Side-chain substitutions in a nanobody directed at a DUF6572 protein

A protein surface that mixes charged and hydrophobic side chains poses a double problem: a binder must cover the nonpolar patches while leaving the neighbouring charges either paired or solvated. The target here, a DUF6572 domain-containing protein from Xanthomonadaceae, presented such a surface along its helices and adjoining loops. All structures and binding effects were computed rather than measured.

Target sequence: MSEFDLDNKHPIPDLGVIDVNSVKKDAGAELHIVIATPLQADERSLERLIRKIEAYLGYIQSDEYSRQCGTPSASTTRIVVDIHPESDRMAFELLSRSRDWVTDNGATLVVAPLDLTPLQ

Starting nanobody sequence: QVQLVESGGGSVQPGESLRLSCQASGRDSNISSMAWYRQAPGKQRELVARIHPIGYAFYGDSAWGRFTISRDNTRNTVYLQMTSLNVEDTAVYYCNGEQYRGDGRPYLEDYWGRGTQVTVSS

Folding the sequences together gives this model.
């Protein structure tokens, strides 16, 4: 895991950052994982997805997160996966299987397929 | 600080089995993924198997379907069941664990055990 934290060509390019952090004062946050290109079902890609979620769970258990967000709870901390809709079905299955794990670690997992509707 | 303690290593003959165990302990042992690596004399350390909290396991080429990784999340313990051992499996086997770190960036920090020797010889 640590030796593959950065891969700029991969749909999950950086395992060491929060892609988008929308802090709600004293009420938690929405923490976005952004997967802007289709995620495939190869083992490396599925492992990178799991590791990205693990890193987010580590962040929400940190003193930094608590200082930003007061006393957050699993219902007020959301990990939102903004995922390309053409991603492999196994990626969506893995996310579905991860819901209880994420809840047990202090957040709510939200799967949000990206809207690819062309601009008019 | 996290401490990883391996056990179960030893000397066996070709074709036999061994089960390795590794327990994570420490005041803040909040471990995410756990893994087994090995290093044979004159070779680079290589991944044998990794298992994540949701139970997904990933195997390195050296395992060839002969090894099974499992974990007990309530005890922060990982196991490696090795079967059909051959002389090329002789190595020091290292337990690896990743702990959440939140000191300004979201990342996982690696922790390593001291290793346990597995020797396969007739």
């Amino acid at each position: 895991m640590s030796e593959f934290d950065l891969d700029n060509k991969h749909p999950i390019p950086d395992l060491g950052v929060i892609d988008v952090n929308s802090v709600k004062k004293d009420a938690g946050a929405e923490l976005h994982i952004v997967i802007a290109t289709p995620l495939q079902a190869d083992e490396r890609s599925l492992e990178r997805l799991i590791r990205k979620i693990e890193a987010y769970l580590g962040y929400i258990q940190s003193d930094e997160y608590s200082r930003q967000c007061g006393t957050p709870s699993a219902s007020t901390t959301r990990i939102v996966v903004d995922i390309h809709p053409e991603s492999d079905r196994m990626a969506f299955e893995l996310l579905s299987r991860s819901r209880d794990w994420v809840t047990d670690n202090g957040a709510t997992l939200v799967v949000a397929p990206l809207d690819l509707t062309p601009l008019q | 600080q996290v401490q990883l303690v391996e056990s179960g290593g030893g000397s066996v003959q070709p074709g036999e089995s061994l089960r390795l165990s590794c327990q994570a302990s420490g005041r803040d042992s909040n471990i995410s993924s756990m893994a087994w690596y090995r290093q044979a004399p004159g070779k680079q350390r290589e991944l044998v198997a990794r298992i994540h909290p949701i139970g997904y396991a990933f195997y390195g080429d050296s395992a060839w379907g002969r090894f099974t990784i499992s974990r007990d999340n309530t005890r922060n313990t990982v196991y490696l069941q090795m079967t059909s051992l051959n002389v090329e499996d002789t190595a020091v086997y290292y337990c690896n664990g990743e702990q959440y770190r939140g000191d300004g960036r979201p990342y996982l920090e690696d922790y390593w055990g001291r290793g346990t020797q597995v020797t396969v010889s007739s």

Residues were numbered sequentially along each chain, not by an antibody scheme. In the starting model, nanobody Arg50 and Glu98 formed salt bridges with target Glu47 and Arg51, respectively, and nanobody His52 hydrogen-bonded to target Glu47 and Glu54. The CDR2 loop covered target Ile50, Leu94 and Trp101, while CDR3 reached the target loop around Gly16. Each design was made from, and compared with, the best sequence so far, termed the parent sequence.

Following Phe58Val/Tyr100Phe, the nanobody was predicted to bind the target far more tightly. Val58 still lay against target Glu43 and Glu47, while Phe100 kept target Glu54 and Gly58 but gave up Leu57 and Gln61. Less bulk beside the glutamates, or one less hydroxyl to desolvate, may have helped, but the effects were not separated. Both substitutions were carried forward.

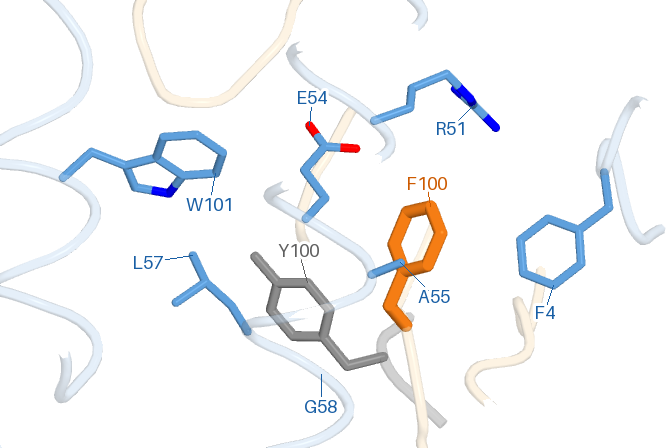
Tyr100Phe, with the old side chain in gray, the new one in orange and target residues, including Glu54, Leu57 and Gly58, in blue. Dashes in these pictures mark polar contacts in a single prediction; only those that persist from model to model count as bonds in the text.

The Gly55Ala/Pro106Asn variant was modelled as about as good a binder as the parent sequence, which was retained. Nanobody position 55 only grazed target Arg97 in either form. Asn106 preserved the proline's contacts with target Gly16 and Ala55, though not Val17, and its amide found no hydrogen-bonding partner on the target.

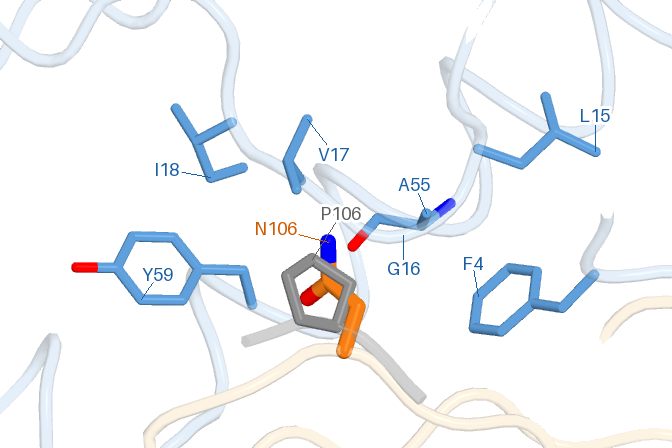
Pro106Asn beside target Gly16, Val17, Ile18 and Ala55.

The design with Tyr56Glu was predicted to underperform the parent sequence by a wide margin. The tyrosine had covered target Leu46, Glu47, Ile50 and Leu94, of which glutamate kept only Ile50. It gained a salt bridge to target Arg97, but nanobody Arg50 lost its bridge to Glu47 and nanobody His52 its hydrogen bond to Glu54. The new ion pair apparently could not repay the removal of a ring from a largely hydrophobic patch.

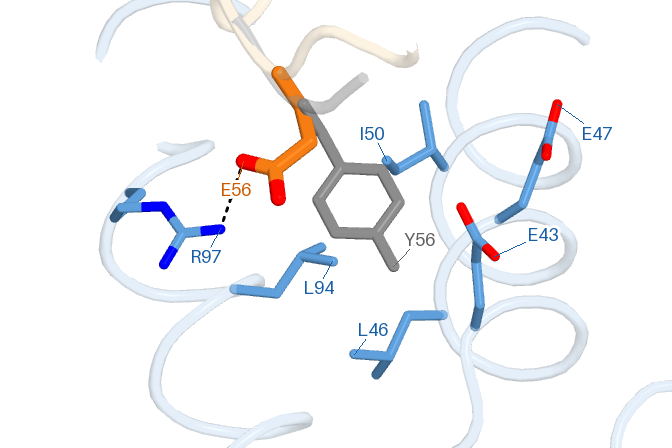
Tyr56Glu among target Leu46, Ile50, Leu94 and Arg97.

After Asp110Asn, the nanobody was expected to bind about as tightly as before, and the substitution was not kept. Asp110 had touched target Met1 and hydrogen-bonded to its backbone, close to the like charge of target Glu3. Asn110 made no persistent contact. Either these interactions mattered little, or relief of repulsion offset their loss.

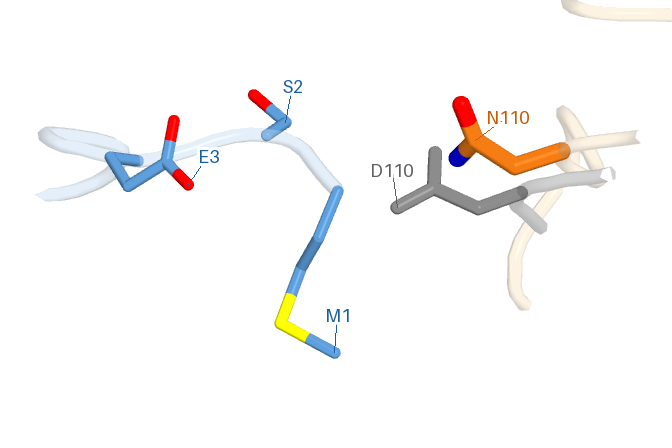
Asp110Asn near target Met1, Ser2 and Glu3.

The Tyr56Ile/Phe100Tyr variant was computed to be a far worse binder than the parent sequence. Ile56 reached only target Ile50. Tyr100 regained target Leu57 and hydrogen-bonded to Trp101, but hydrogen bonds from nanobody His52 to target Glu54 and from the Ile54 backbone to target Arg97 disappeared. Hydrophobicity without a ring's reach may have been insufficient at position 56, although the reversion at position 100 could also have been responsible.

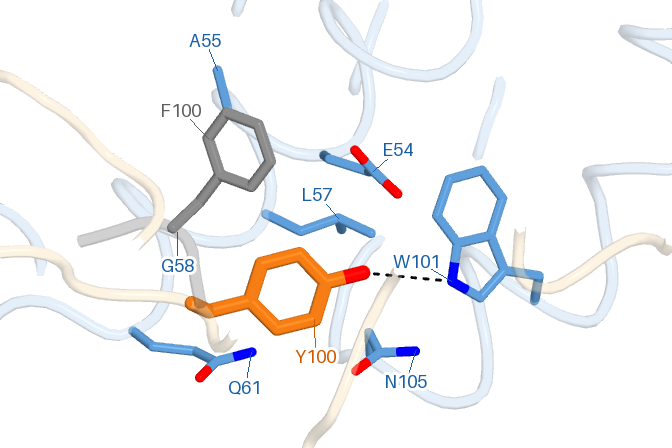
Phe100Tyr with target Glu54, Leu57, Gly58 and Trp101.

The design carrying His52Arg/Ile54Asp/Phe100Asp/Gly102Ile fell far short of the parent sequence in predicted binding. It could not be placed reliably on the target, so only the former contacts were informative. His52 had bridged target Glu47 and Glu54, Ile54 had rested against target Ile50, Leu94 and Trp101, and Phe100 against target Glu54. The aspartates plausibly introduced charge into a nonpolar patch and beside another carboxylate.

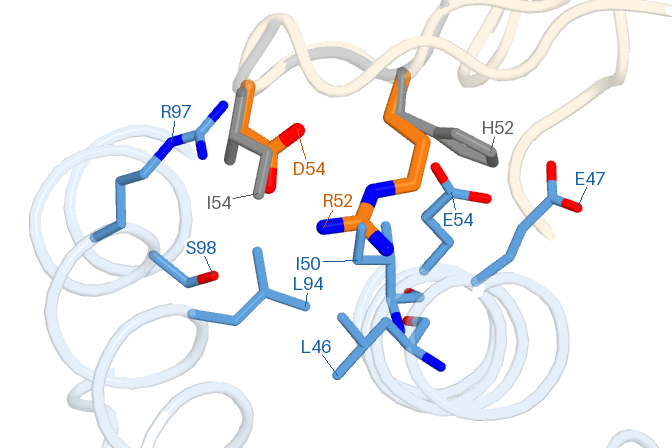
Ile54Asp and His52Arg, laid onto the earlier design's pose, with target Glu47, Ile50, Glu54 and Leu94.

Following Ser32Thr/His52Gly/Phe100Leu/Pro106Val, the nanobody was predicted to bind far less tightly. Again, no dependable binding geometry emerged. Glycine removed the imidazole that had sat among target Glu47, Ile50, Arg51 and Glu54, and leucine replaced the flat ring against target Gly58. Either loss could have been costly, and the accompanying substitutions could not be excluded.

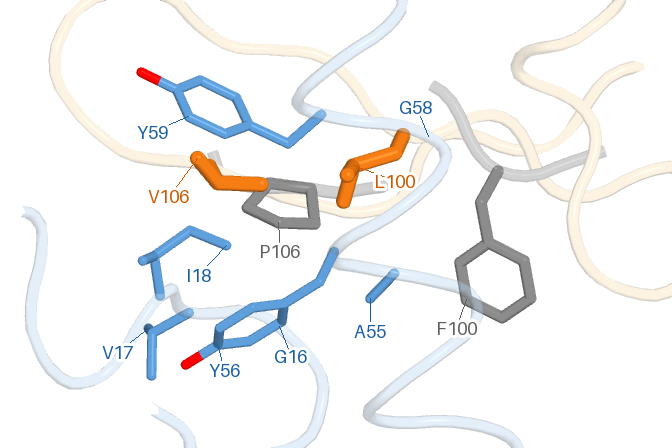
Phe100Leu and Pro106Val with target Gly16, Ile18, Ala55 and Gly58.

The His52Asp/Tyr59Arg/Asp103Glu/Arg105Asn variant was a far worse predicted binder than the parent sequence, and its position on the target was uncertain. Nanobody Tyr59, Asp103 and Arg105 had made only glancing contacts. His52Asp was therefore the likeliest cause, though an unproven one, since it would put a carboxylate between target Glu47 and Glu54.

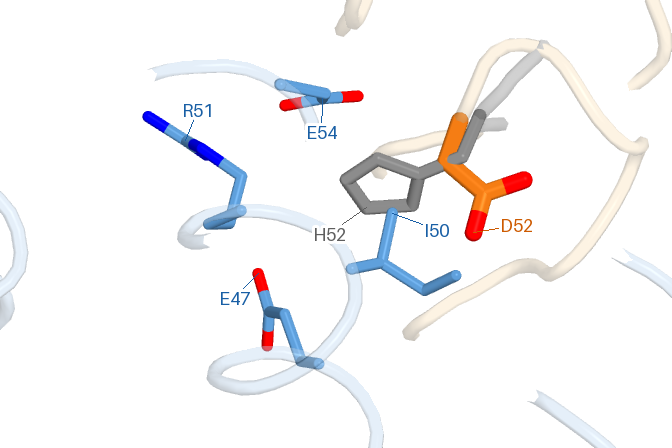
His52Asp with target Glu47, Ile50, Arg51 and Glu54.

The design with Pro106Ile was predicted to outbind the parent sequence and replaced it. Ile106 kept target Gly16 and Ala55, exchanged Val17 for Ile18 and Tyr59, and formed a main-chain hydrogen bond with the backbone of Gly16. Unlike proline, isoleucine has an amide hydrogen to donate. So does asparagine, which had brought no gain alongside Gly55Ala, suggesting that the branched hydrophobic side chain was needed to seat the loop. Elsewhere, nanobody Ser32 traded its hydrogen bond to target Glu54 for simple contact.

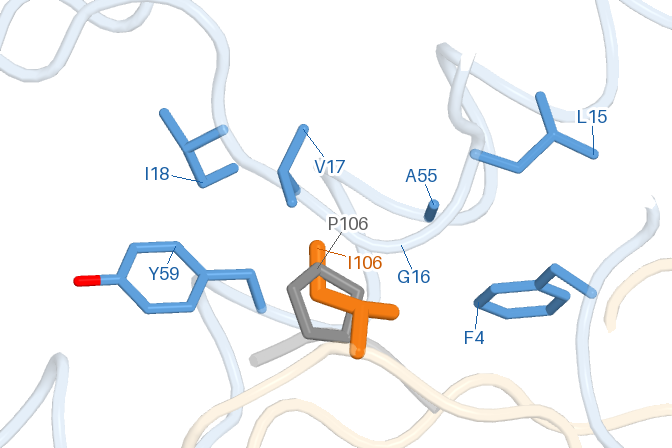
Pro106Ile beside target Gly16, Ile18, Ala55 and Tyr59.

With Ile54Val/Gly102Ala, the nanobody was expected to bind about as tightly as its new parent sequence, which stayed in place. Val54 still met target Ile50, Ser98 and Trp101, and touched Arg97 without the former backbone hydrogen bond. Ala102 settled against target Tyr59, which glycine had only brushed. The patch around target Ile50 seemed to accept either branched side chain.

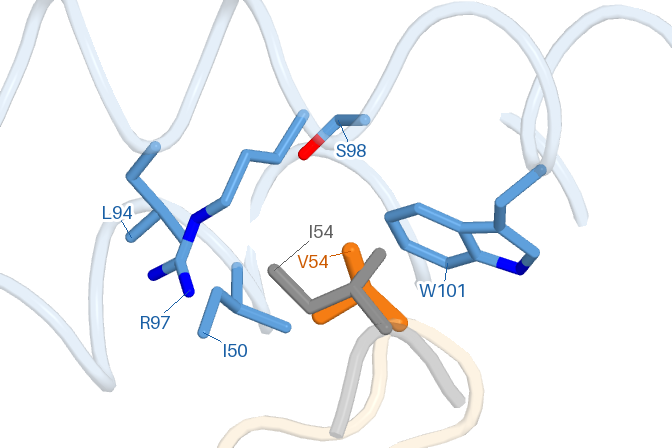
Ile54Val among target Ile50, Arg97, Ser98 and Trp101.

The Ser32Ala variant was, by prediction, about as good a binder as the parent sequence and was not adopted. Both side chains rested against target Glu54. Because the serine was no longer hydrogen-bonded there, its hydroxyl was probably dispensable.

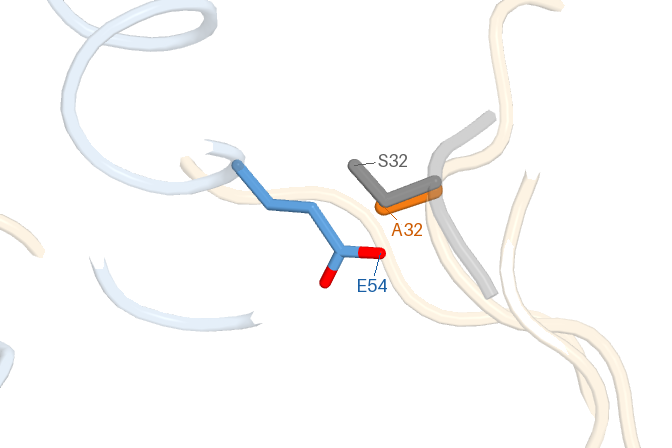
Ser32Ala next to target Glu54.

The design with His52Tyr/Ile54Val/Glu98Arg/Phe100Trp greatly underperformed the parent sequence in the predictions. Arg98 replaced a salt bridge to target Arg51 with a close pair of positive charges. Tyr52 hydrogen-bonded to target Glu47 but not Glu54, and nanobody Arg50 lost its bridge to Glu47. Val54 stayed against target Ile50 and Trp101, while Trp100 added target Gly58. Charge repulsion and the disturbed polar network were plausible causes, but neither was isolated.

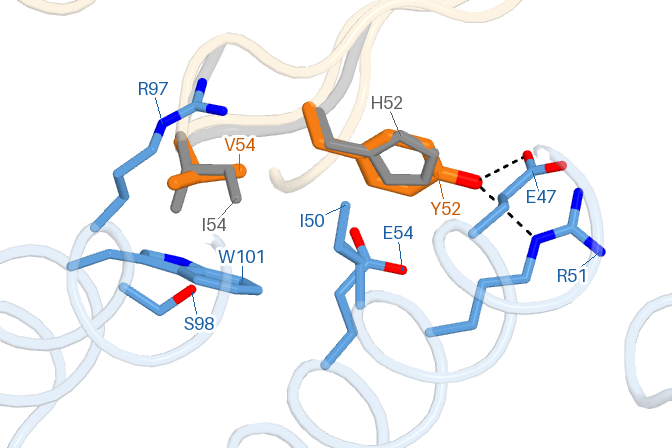
His52Tyr and Ile54Val with target Glu47, Ile50, Glu54 and Trp101.

Following Ser32Ala/His52Tyr/Pro53Gln/Phe100Trp, the nanobody was computed to bind less tightly. Ala32 remained against target Glu54, and Gln53 and Trp100 gained hydrogen bonds to target Trp101 and Glu54, respectively. Tyr52, however, bonded to target Glu47 and Arg51 instead of spanning the glutamates, and the salt bridge from nanobody Arg50 was again absent. The longer phenol may have fitted poorly in the histidine's place.

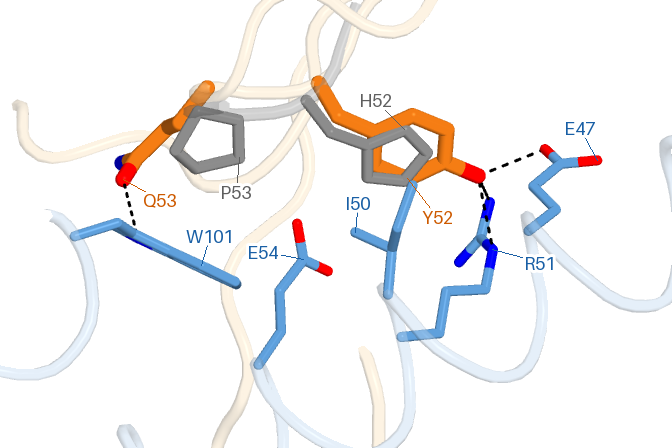
His52Tyr and Pro53Gln with target Glu47, Arg51, Glu54 and Trp101.

The Ser32Ala/Pro53Gln/Ile54Val/Phe100Trp variant was a better predicted binder than the parent sequence, and all four substitutions were carried forward. Gln53 kept the proline's contact with target Trp101 and added hydrogen bonds to it and to Asn105. Where Phe100 had covered target Glu54 and Ala55, the indole also reached Phe4, Leu15 and Arg51 and hydrogen-bonded to Glu54. As Ala32 and Val54 had appeared neutral earlier, the gain probably came from Gln53, Trp100 or both. The preceding design differed only in having Tyr52 and Ile54, which strengthened the case against tyrosine at position 52.

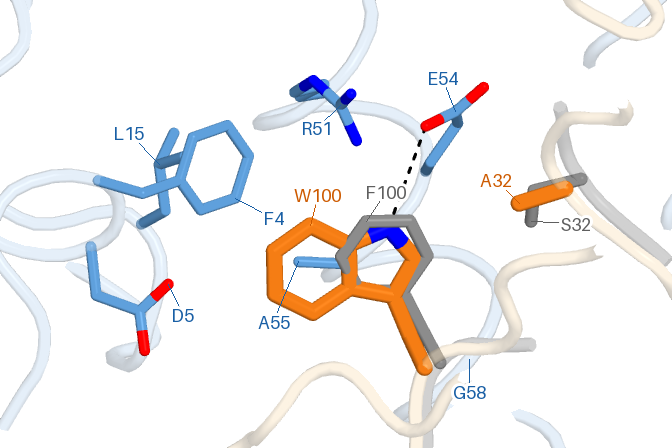
Phe100Trp and Ser32Ala with target Phe4, Leu15, Arg51, Glu54 and Ala55.

The design with Ile31Leu/Arg101Lys/Asp103Glu/Asp110Glu roughly matched the parent sequence in modelled binding and was set aside. Nanobody positions 31, 101 and 110 had no lasting target contact before or after. Glu103 reached target Arg67 to form a salt bridge, but lay near Asp63 as well as Glu64, so attraction and repulsion may have cancelled. Nanobody Arg50 also lost its bridge to target Glu47.

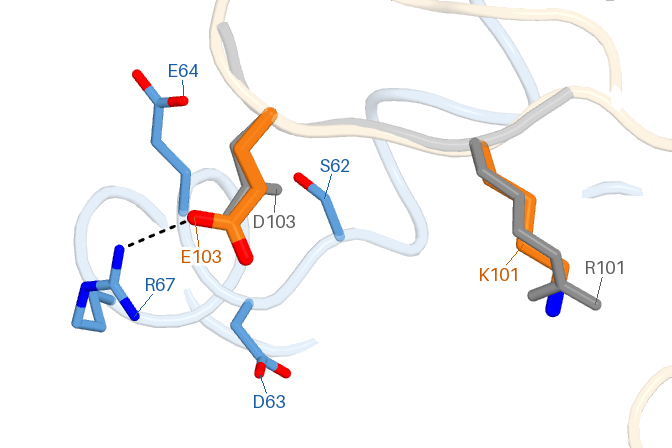
Asp103Glu and Arg101Lys with target Ser62, Asp63, Glu64 and Arg67.

After Glu98Gln, the nanobody was predicted to bind about as tightly as the parent sequence, and Glu98 was retained. A hydrogen bond replaced the salt bridge to target Arg51, suggesting that a neutral acceptor sufficed. The bridge between nanobody Arg50 and target Glu47 vanished too, so its loss alone was unlikely to explain the earlier declines.

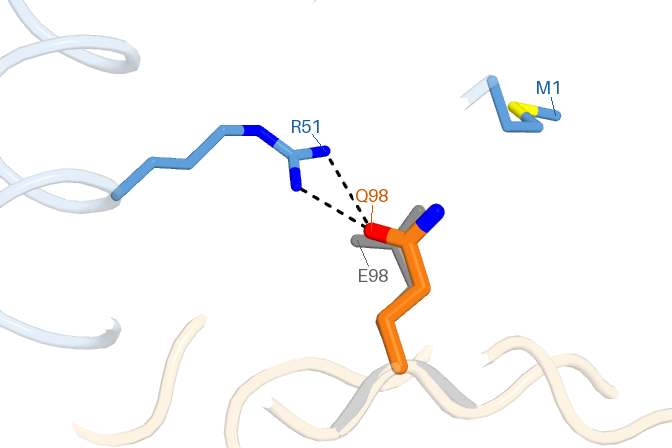
Glu98Gln with target Met1 and Arg51.

The best design overall was Ser32Ala/Pro53Gln/Ile54Val/Phe58Val/Tyr100Trp/Pro106Ile. It was predicted to bind far better than the starting nanobody, and its interface was modelled with confidence.

Final nanobody sequence: QVQLVESGGGSVQPGESLRLSCQASGRDSNIASMAWYRQAPGKQRELVARIHQVGYAVYGDSAWGRFTISRDNTRNTVYLQMTSLNVEDTAVYYCNGEQWRGDGRIYLEDYWGRGTQVTVSS

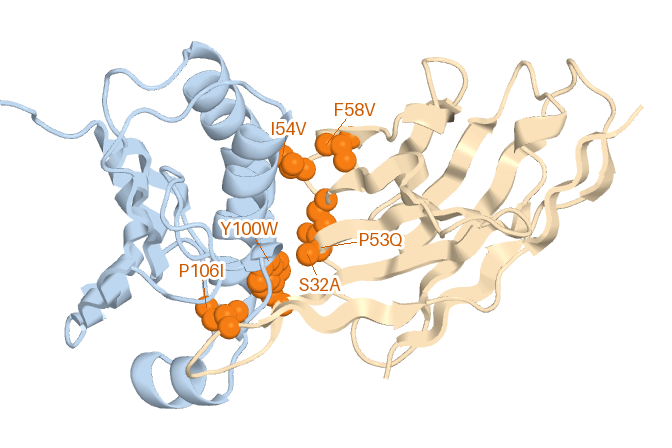
The whole final complex, with the target in pale blue, the nanobody in pale orange and side chains that differ from the start as orange spheres.

Taken together, the predictions favored an interface carried by nanobody positions 52 to 58 in CDR2 and positions 100 and 106 in CDR3. In CDR2, they favored histidine at 52 between target Glu47 and Glu54, a branched hydrophobic residue at 54 against target Ile50 and Trp101, and tyrosine at 56 over target Leu46 and Ile50. Hydrogen-bonding glutamine at 53 and compact valine at 58 belonged to improved designs, although neither was tested alone. In CDR3, they favored phenylalanine or tryptophan at 100 against target Glu54, isoleucine at 106 against target Ile18 and Tyr59, and an acid or amide at 98 facing target Arg51.

The predictions argued against glutamate at nanobody position 56 and, from combined substitutions only, against replacing His52, placing acids at 54 or 100, or placing a positive charge at 98. Conservative changes at the rim, including one that added a salt bridge, brought no predicted benefit.